# Side-chain substitutions in a minibinder against a clostridial MazG domain protein

A methionine, set one helical turn from an aspartate, marked the meeting of nonpolar and acidic surfaces at the site studied here. The target was a MazG nucleotide pyrophosphohydrolase domain-containing protein from Clostridium, and the binder was an 84-residue helical minibinder. All structures and binding outcomes came from prediction, and none was measured.

Target sequence: MAGKVDLSISEMLEMSHKLWEKHKDTWSPMEPTHGKISILYMIEEIGEAIAIIKKKTEDGIMNDPKIRERFIEELGDVLMYYSDTLNRF

Starting binder: HLRFLSPEQSAEEIVSILEFFLALSPEIFRAQLKRIYRELRREAKRDPEKRRKLERVVELVGRLARENGVDQDEVAREGRRALQ

Here is the predicted structure of the unmutated complex.
Amino acid sequence: MAGKVDLSISEMLEMSHKLWEKHKDTWSPMEPTHGKISILYMIEEIGEAIAIIKKKTEDGIMNDPKIRERFIEELGDVLMYYSDTLNRF
Amino acid sequence: HLRFLSPEQSAEEIVSILEFFLALSPEIFRAQLKRIYRELRREAKRDPEKRRKLERVVELVGRLARENGVDQDEVAREGRRALQ
Repeated sequence: MAGKVDLSISEMLEMSHKLWEKHKDTWSPMEPTHGKISILYMIEEIGEAIAIIKKKTEDGIMNDPKIRERFIEELGDVLMYYSDTLNRF
Repeated sequence: HLRFLSPEQSAEEIVSILEFFLALSPEIFRAQLKRIYRELRREAKRDPEKRRKLERVVELVGRLARENGVDQDEVAREGRRALQ
């Protein structure tokens, strides 16, 4: 499913759960016990995005394609761990 | 961070992660594709098995892009760059 303008949170969570199913031999069991690490990883990625803002500023993110790419990268990671967290709790 | 990647993952597992990012947006997909290719290229530098995995990932990503109507020229360029 290519990127959608109106992807619902429910659809994102469903895709995230299917992703986990594909990786269940290497990723931790889909259980609340393992949800703490997912939210900690999400917080770490938010911190990386904040670091980019502090170091490069809003102007850097808006005007330098490479800085913007790194910022988008971190926020993509945030969405992955957000989805995984919700699926485990 | 690449906490969702590990050396023991198959090419198909890695591509499934990129498929998730593609579903979020093409922009996220492109950023993550470049990051993932850098890591896989690093792993493949002195390891023929990892080189073969990278080649398989590039093939599968090309198929994914075609099936989803993503900018195939850009994806092809990133694949060629990863294999240099």

At the start, binder helix 1 lay against target M12, M15, L19, H23 and M80. Helix 2 faced target E69, E73 and D77, and the N-terminal loop reached target Y41, E44 and E48. Each round altered the best design so far, called the reference. Residues belong to the binder unless marked as the target's.

## 1. S25→A, P26→G and E27→R

Against the starting design, predicted binding was far weaker. At the entry to helix 2, S25 and P26 had made no steady target contact, and E27 had only grazed target I72. The variant could not be placed reliably. Lost contacts explained little, but serine and proline often help to start a helix, so the turn may have loosened.

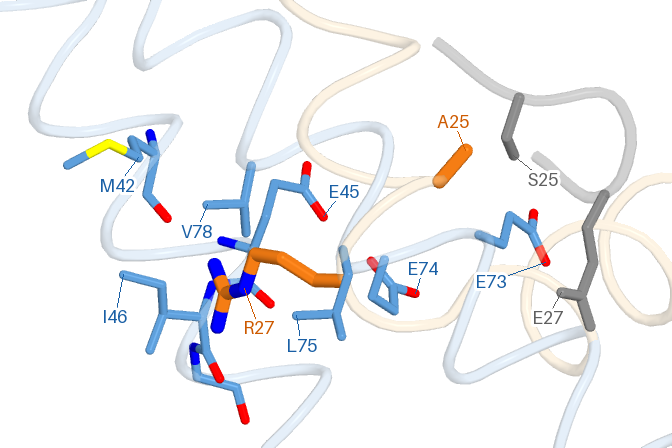
E27→R and S25→A, with the variant laid onto the earlier pose near target E73, E74 and L75; old side chains are gray, new ones orange and target residues blue. Only one of the repeated predictions is pictured each time, with dashes for its possible hydrogen bonds; the description keeps to bonds found in a majority of the models.

## 2. H1→Y, R3→F and K34→Y

This variant was expected to bind far less avidly than the reference. In the N-terminal loop, H1 had rested against target E48, while R3 had lain along target Y41 and paired with target E44. Their aromatic replacements only brushed the target. In helix 2, Y34 still touched target E69 but lacked the lysine's salt bridge. Removing positive charges from an acidic surface plausibly outweighed the packing gained elsewhere.

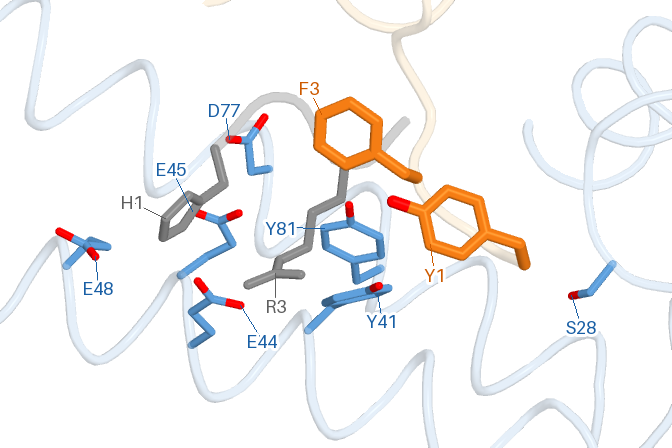
R3→F and H1→Y beside target Y41, E44 and E48.

## 3. R3→K, I14→L and L24→Y

These substitutions were predicted to destabilize the complex severely, and no dependable pose emerged. K3 retained the charge that had paired with target E44, and I14 in helix 1 had no steady target contact to lose. L24, later in that helix, had fitted against target M12 and L79. A larger, more polar tyrosine may have suited that spot poorly, although its effect was not isolated.

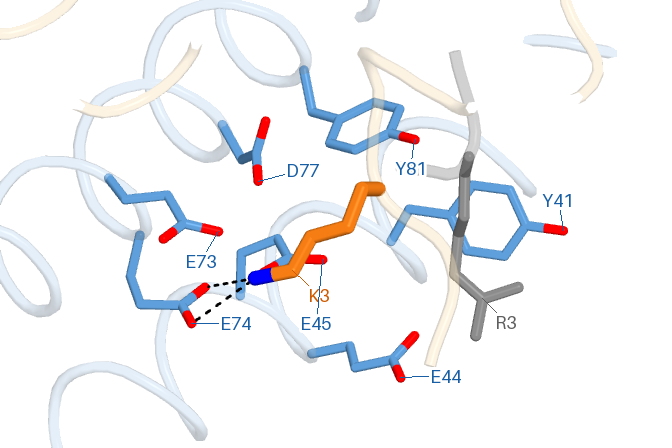
R3→K near target Y41, E44 and E45.

## 4. S16→D, F20→R and R35→L

The set amounted to a large downgrade in predicted binding, and the pose became uncertain. In helix 1, S16 had hydrogen-bonded to target H23, and F20 had nestled among target M12, M15, S16, L19 and M80. R35 in helix 2 had formed salt bridges with target E73 and D77. Placing a charge in the largely nonpolar pocket of F20 seemed the likeliest cost.

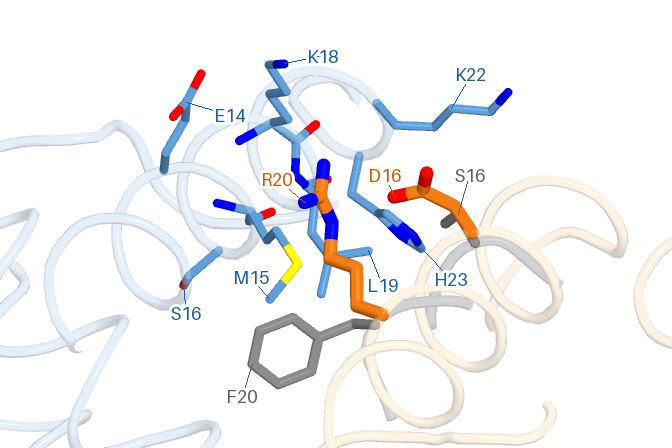
F20→R and S16→D, with the variant laid onto the earlier pose near target M15, L19, K22 and H23.

## 5. H1→K and R35→P

This variant probably bound better, according to the prediction, and it became the reference. K1 left target E48 and only skimmed target E45 and D77. P35 stayed against target E73 but gave up the arginine's salt bridges. Elsewhere, F4 gained a backbone hydrogen bond to target W27, Q9 met target T26, and E19 paired with target K22, while F20 lost target M12.

The local contacts did not explain the gain, particularly as proline usually strains a helix. A small shift in the binder's seating may have contributed.

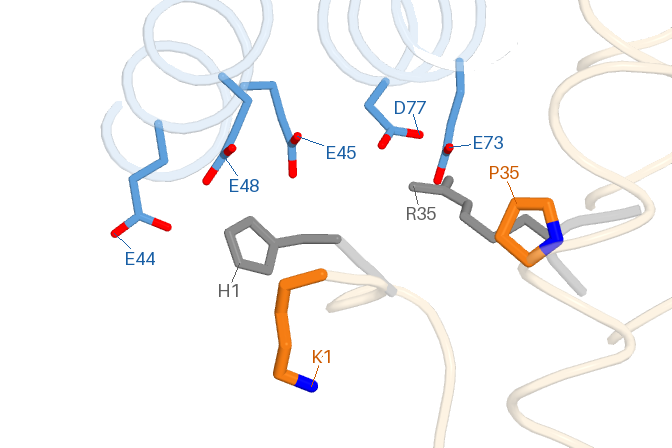
H1→K and R35→P near target E45, E48, E73 and D77.

## 6. F20→V, L22→M and P35→V

Computed binding fell far below that of the reference. V20 still reached target L19 and M80 but no longer M15 or S16, suggesting that valine underfilled the pocket. Nearby in helix 1, M22 lost the leucine's contact with target A2, while V35 touched target E73 as proline had. R3 also moved from target Y41 and E44 to a salt bridge with target E73.

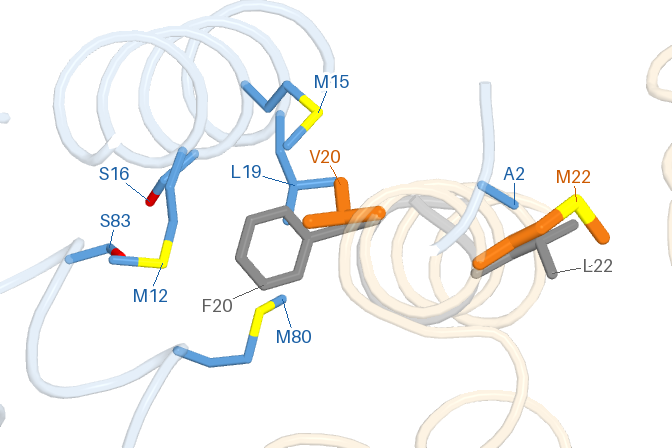
F20→V and L22→M among target A2, M15, S16, L19 and M80.

## 7. Q9→R, F20→R and A31→P

Relative to the reference, predicted binding was much weaker, with no trustworthy pose. Q9, in the loop before helix 1, had hydrogen-bonded to target H23, and A31 had sat close to target E69, I72 and E73. Arginine again brought charge to the F20 pocket, and proline could have distorted helix 2 at the interface. Either might have accounted for the loss.

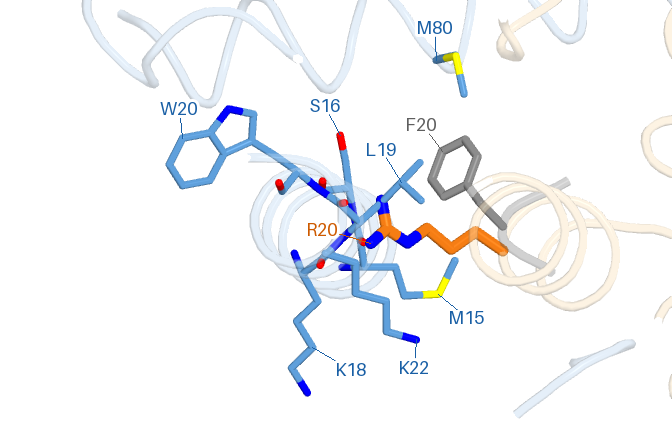
F20→R, with the variant laid onto the earlier pose near target M15, L19 and M80.

## 8. E13→W, F20→H and E27→N

The variant was likely to bind much less avidly than the reference, and its position on the target was unresolved. E13 in helix 1 had lain against target H23 with a backbone hydrogen bond, and E27 had touched target I72. Histidine preserved a ring at position 20, but a smaller, more polar one, probably less suited to the surrounding methionines. The bulk of W13 was another possible cause.

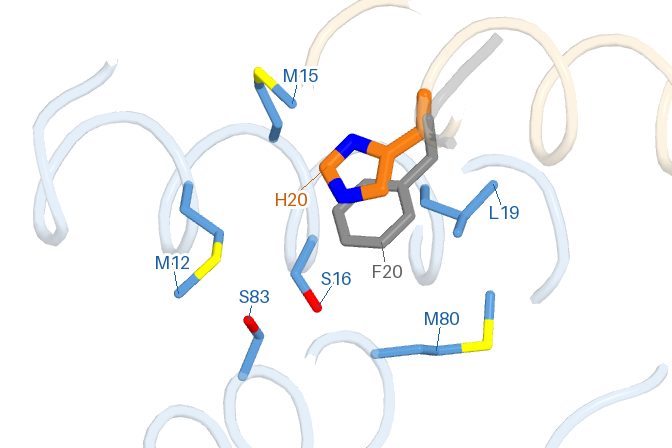
F20→H, with the variant laid onto the earlier pose near target M12, M15, L19 and M80.

## 9. R3→M, S16→F and F21→M

The modelled complex was strongly destabilized, and no reliable arrangement was found. Methionine could not reproduce the salt bridge from R3 to target E44, nor phenylalanine the hydrogen bond from S16 to target H23. F21 in helix 1 also lost the ring that had covered target M80. The three effects could not be separated.

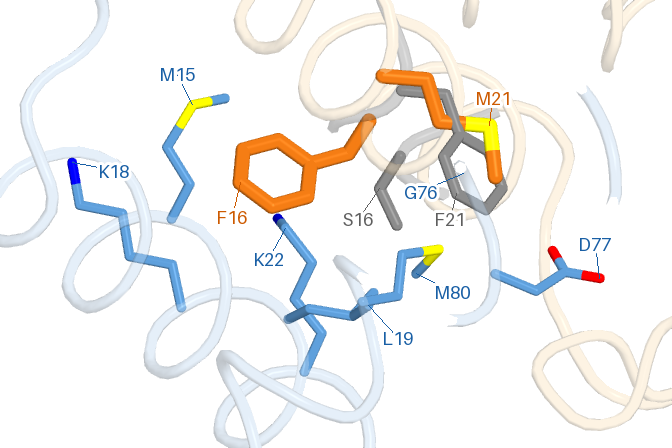
S16→F and F21→M near target L19, K22, G76 and M80.

## 10. K1→H, Q9→R and S16→D

Together these were an upgrade to predicted binding and were carried forward. D16 kept the hydrogen bond to target H23 and added a salt bridge with target K22, a good chemical match for a short acid. The restored H1 made no steady contact, and R9 left target H23 and T26, only grazing target W27. L2 and F4 gained backbone hydrogen bonds to target Y81, while R3 lost target Y41 and E44.

The new salt bridge was a plausible contributor. S16→D and Q9→R had each appeared earlier alongside F20→R, which pointed further suspicion at that arginine.

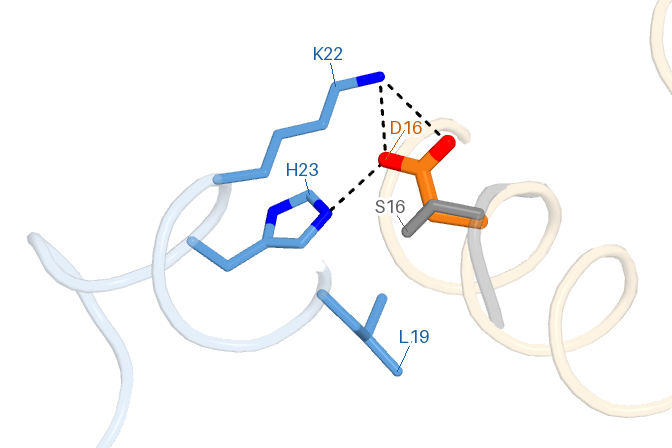
S16→D beside target L19, K22 and H23.

## 11. F4→Y, F21→W and E27→D

The prediction was that this variant probably bound worse. In the N-terminal loop, Y4 remained against target M80 and Y81 but lost target W27, and its backbone hydrogen bond moved from target Y81 to D77. W21 covered target G76 and M80 just as phenylalanine had. The shorter D27 scarcely reached target I72, and F20 slipped from target M12. The larger rings appeared to add no useful packing.

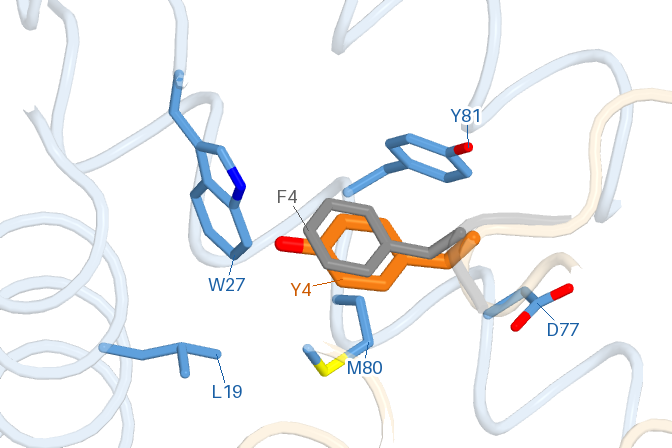
F4→Y among target W27, D77, M80 and Y81.

## 12. A23→N and A31→Y

The pair ranked far below the reference in computed binding. N23 in helix 1 still touched target M15, but presented a polar amide to a nonpolar side chain. Y31 kept target E69 and I72 and lost target E73. The contacts changed little for so large a loss, though tyrosine may have crowded a close approach between helices.

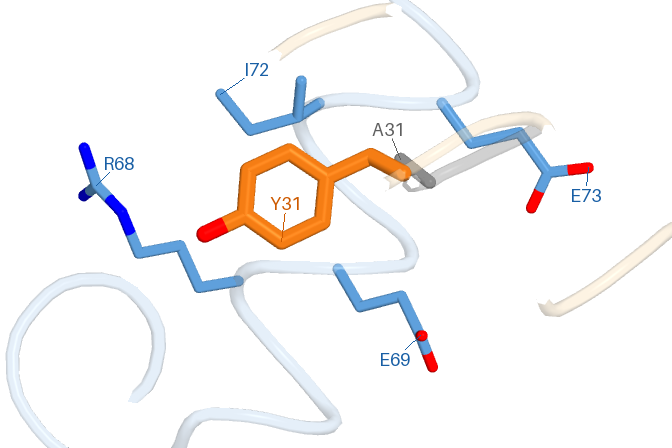
A31→Y near target E69, I72 and E73.

## 13. L2→N, F4→V and Q32→E

Predicted binding was stronger, and this variant became the reference. N2 kept the backbone bond to target Y81, reached target Y41, and hydrogen-bonded to target E44 through both backbone and side chain. V4 lost target W27 but fitted against target D77, M80 and Y81, with its backbone bonded to D77. Because Y4 had made the same bond, that bond alone was an unlikely explanation.

In helix 2, E32 lost the glutamine's hydrogen bonds to target E73 and D77 and placed a like charge beside them. The better-anchored loop may have outweighed this repulsion.

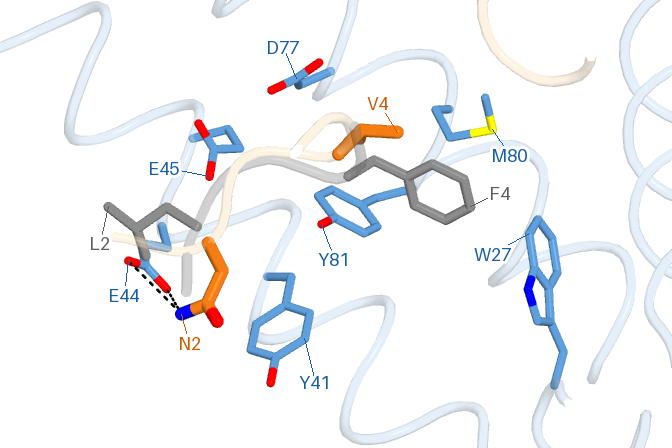
L2→N and F4→V among target Y41, E44, D77, M80 and Y81.

## 14. F21→L, E27→K and E32→R

This variant was expected to bind far less avidly. R32 replaced the apparent repulsion with salt bridges to target E73 and D77, and K27 still touched target I72. However, L21 kept target M80 without reaching target G76, where the absence of a side chain leaves room for a ring. N2 lost its side-chain bond to target E44, and V4 shifted its backbone bond to target Y81. The new salt bridges apparently could not offset these changes.

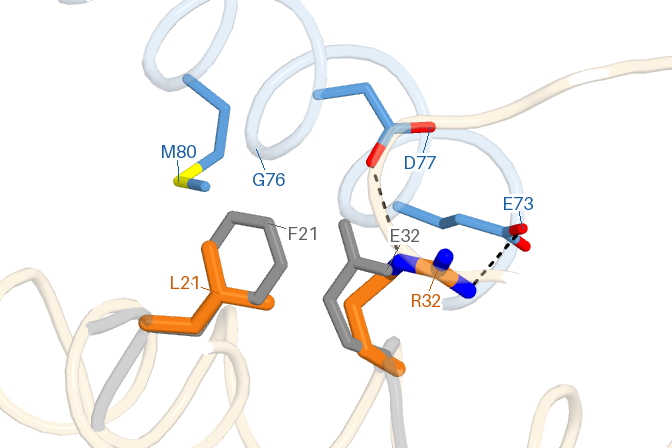
E32→R and F21→L near target E73, G76, D77 and M80.

## 15. H1→R and A23→V

The predicted stability of the complex was essentially unchanged, and the reference was retained. H1 had by now returned to target E48, whereas R1 found no steady partner. V23 kept target M15 and added a hydrogen bond between its backbone and that of target G3, and N2 gained one to target Y41. A modestly larger nonpolar residue thus seemed tolerable at position 23.

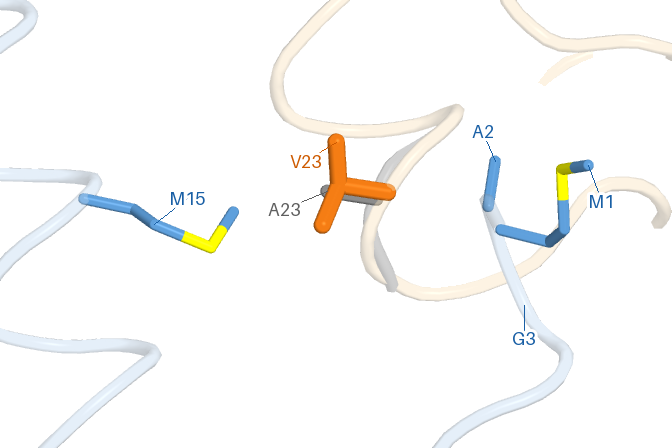
A23→V beside target G3 and M15.

## 16. D16→L, I17→L and V70→A

These were a major downgrade to predicted binding and left no credible pose. Leucine at position 16 could supply neither the salt bridge to target K22 nor the hydrogen bond to target H23, the simplest explanation. However, the neighbouring I17 had fitted against target L19 and W27, where side-chain shape may also have mattered. V70, in a loop, had only brushed target A2.

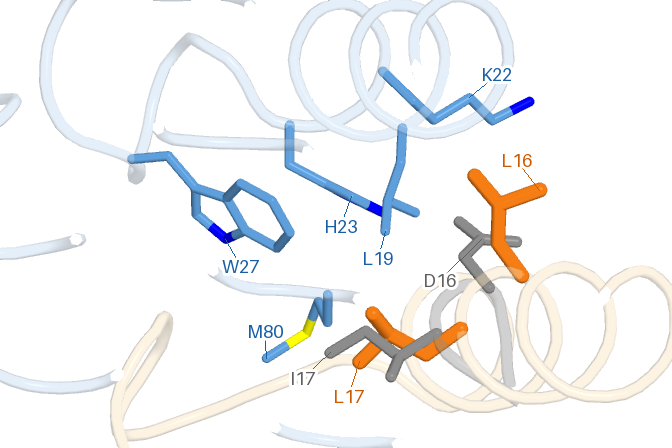
D16→L and I17→L near target L19, K22, H23 and W27.

## 17. A23→Y, L24→S and E32→N

By prediction, this variant probably bound far worse. Y23 kept target M15 and extended to target K4 and L7, but S24 retained only glancing contact with target M12 and L79. N32 removed the like charge yet hardly reached target E73. I28 and K34 also lost target I72 and E69, respectively. Losing the leucine's nonpolar packing, or accommodating the tyrosine, may have unseated helix 2.

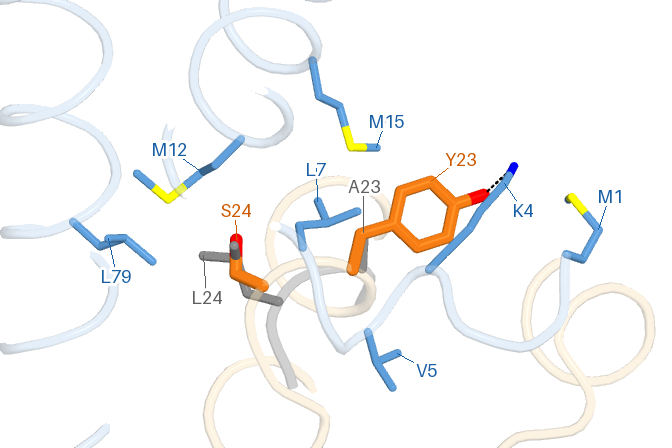
A23→Y and L24→S among target K4, L7, M12, M15 and L79.

## The best design and what the target favored

The round 13 variant was the best overall, with a confidently modelled interface and far better predicted binding than the start. It carried L2→N, F4→V, Q9→R, S16→D, Q32→E and R35→P.

Final binder: HNRVLSPERSAEEIVDILEFFLALSPEIFRAELKPIYRELRREAKRDPEKRRKLERVVELVGRLARENGVDQDEVAREGRRALQ

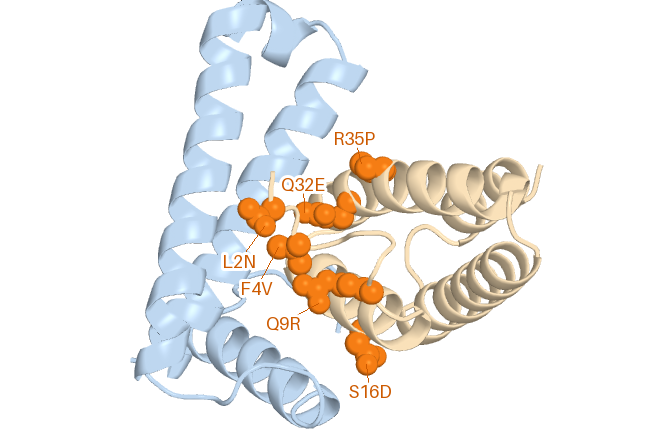
The whole final complex, with the target pale blue, the binder pale orange and side chains that differ from the start as orange spheres.

Because substitutions were always combined, preferences at single positions remained inferences. The predictions favored a nonpolar core on helix 1: phenylalanine at 20 against target M12, M15 and M80, an aromatic ring at 21 over target G76 and M80, and leucine at 24 against target M12 and L79. Small residues suited position 23, beside target M15, and position 31, beside target I72.

Around this core, the predictions favored aspartate at 16 for target K22 and H23, and an N-terminal loop with asparagine at 2 for target E44 and valine at 4 against target M80 and Y81. Salt bridges from positions 32 and 35 to target E73 and D77 appeared dispensable. The changes to avoid were charged, polar or smaller residues at 20, nonpolar residues at 16, bulk or proline at 31, and departures from leucine at 24.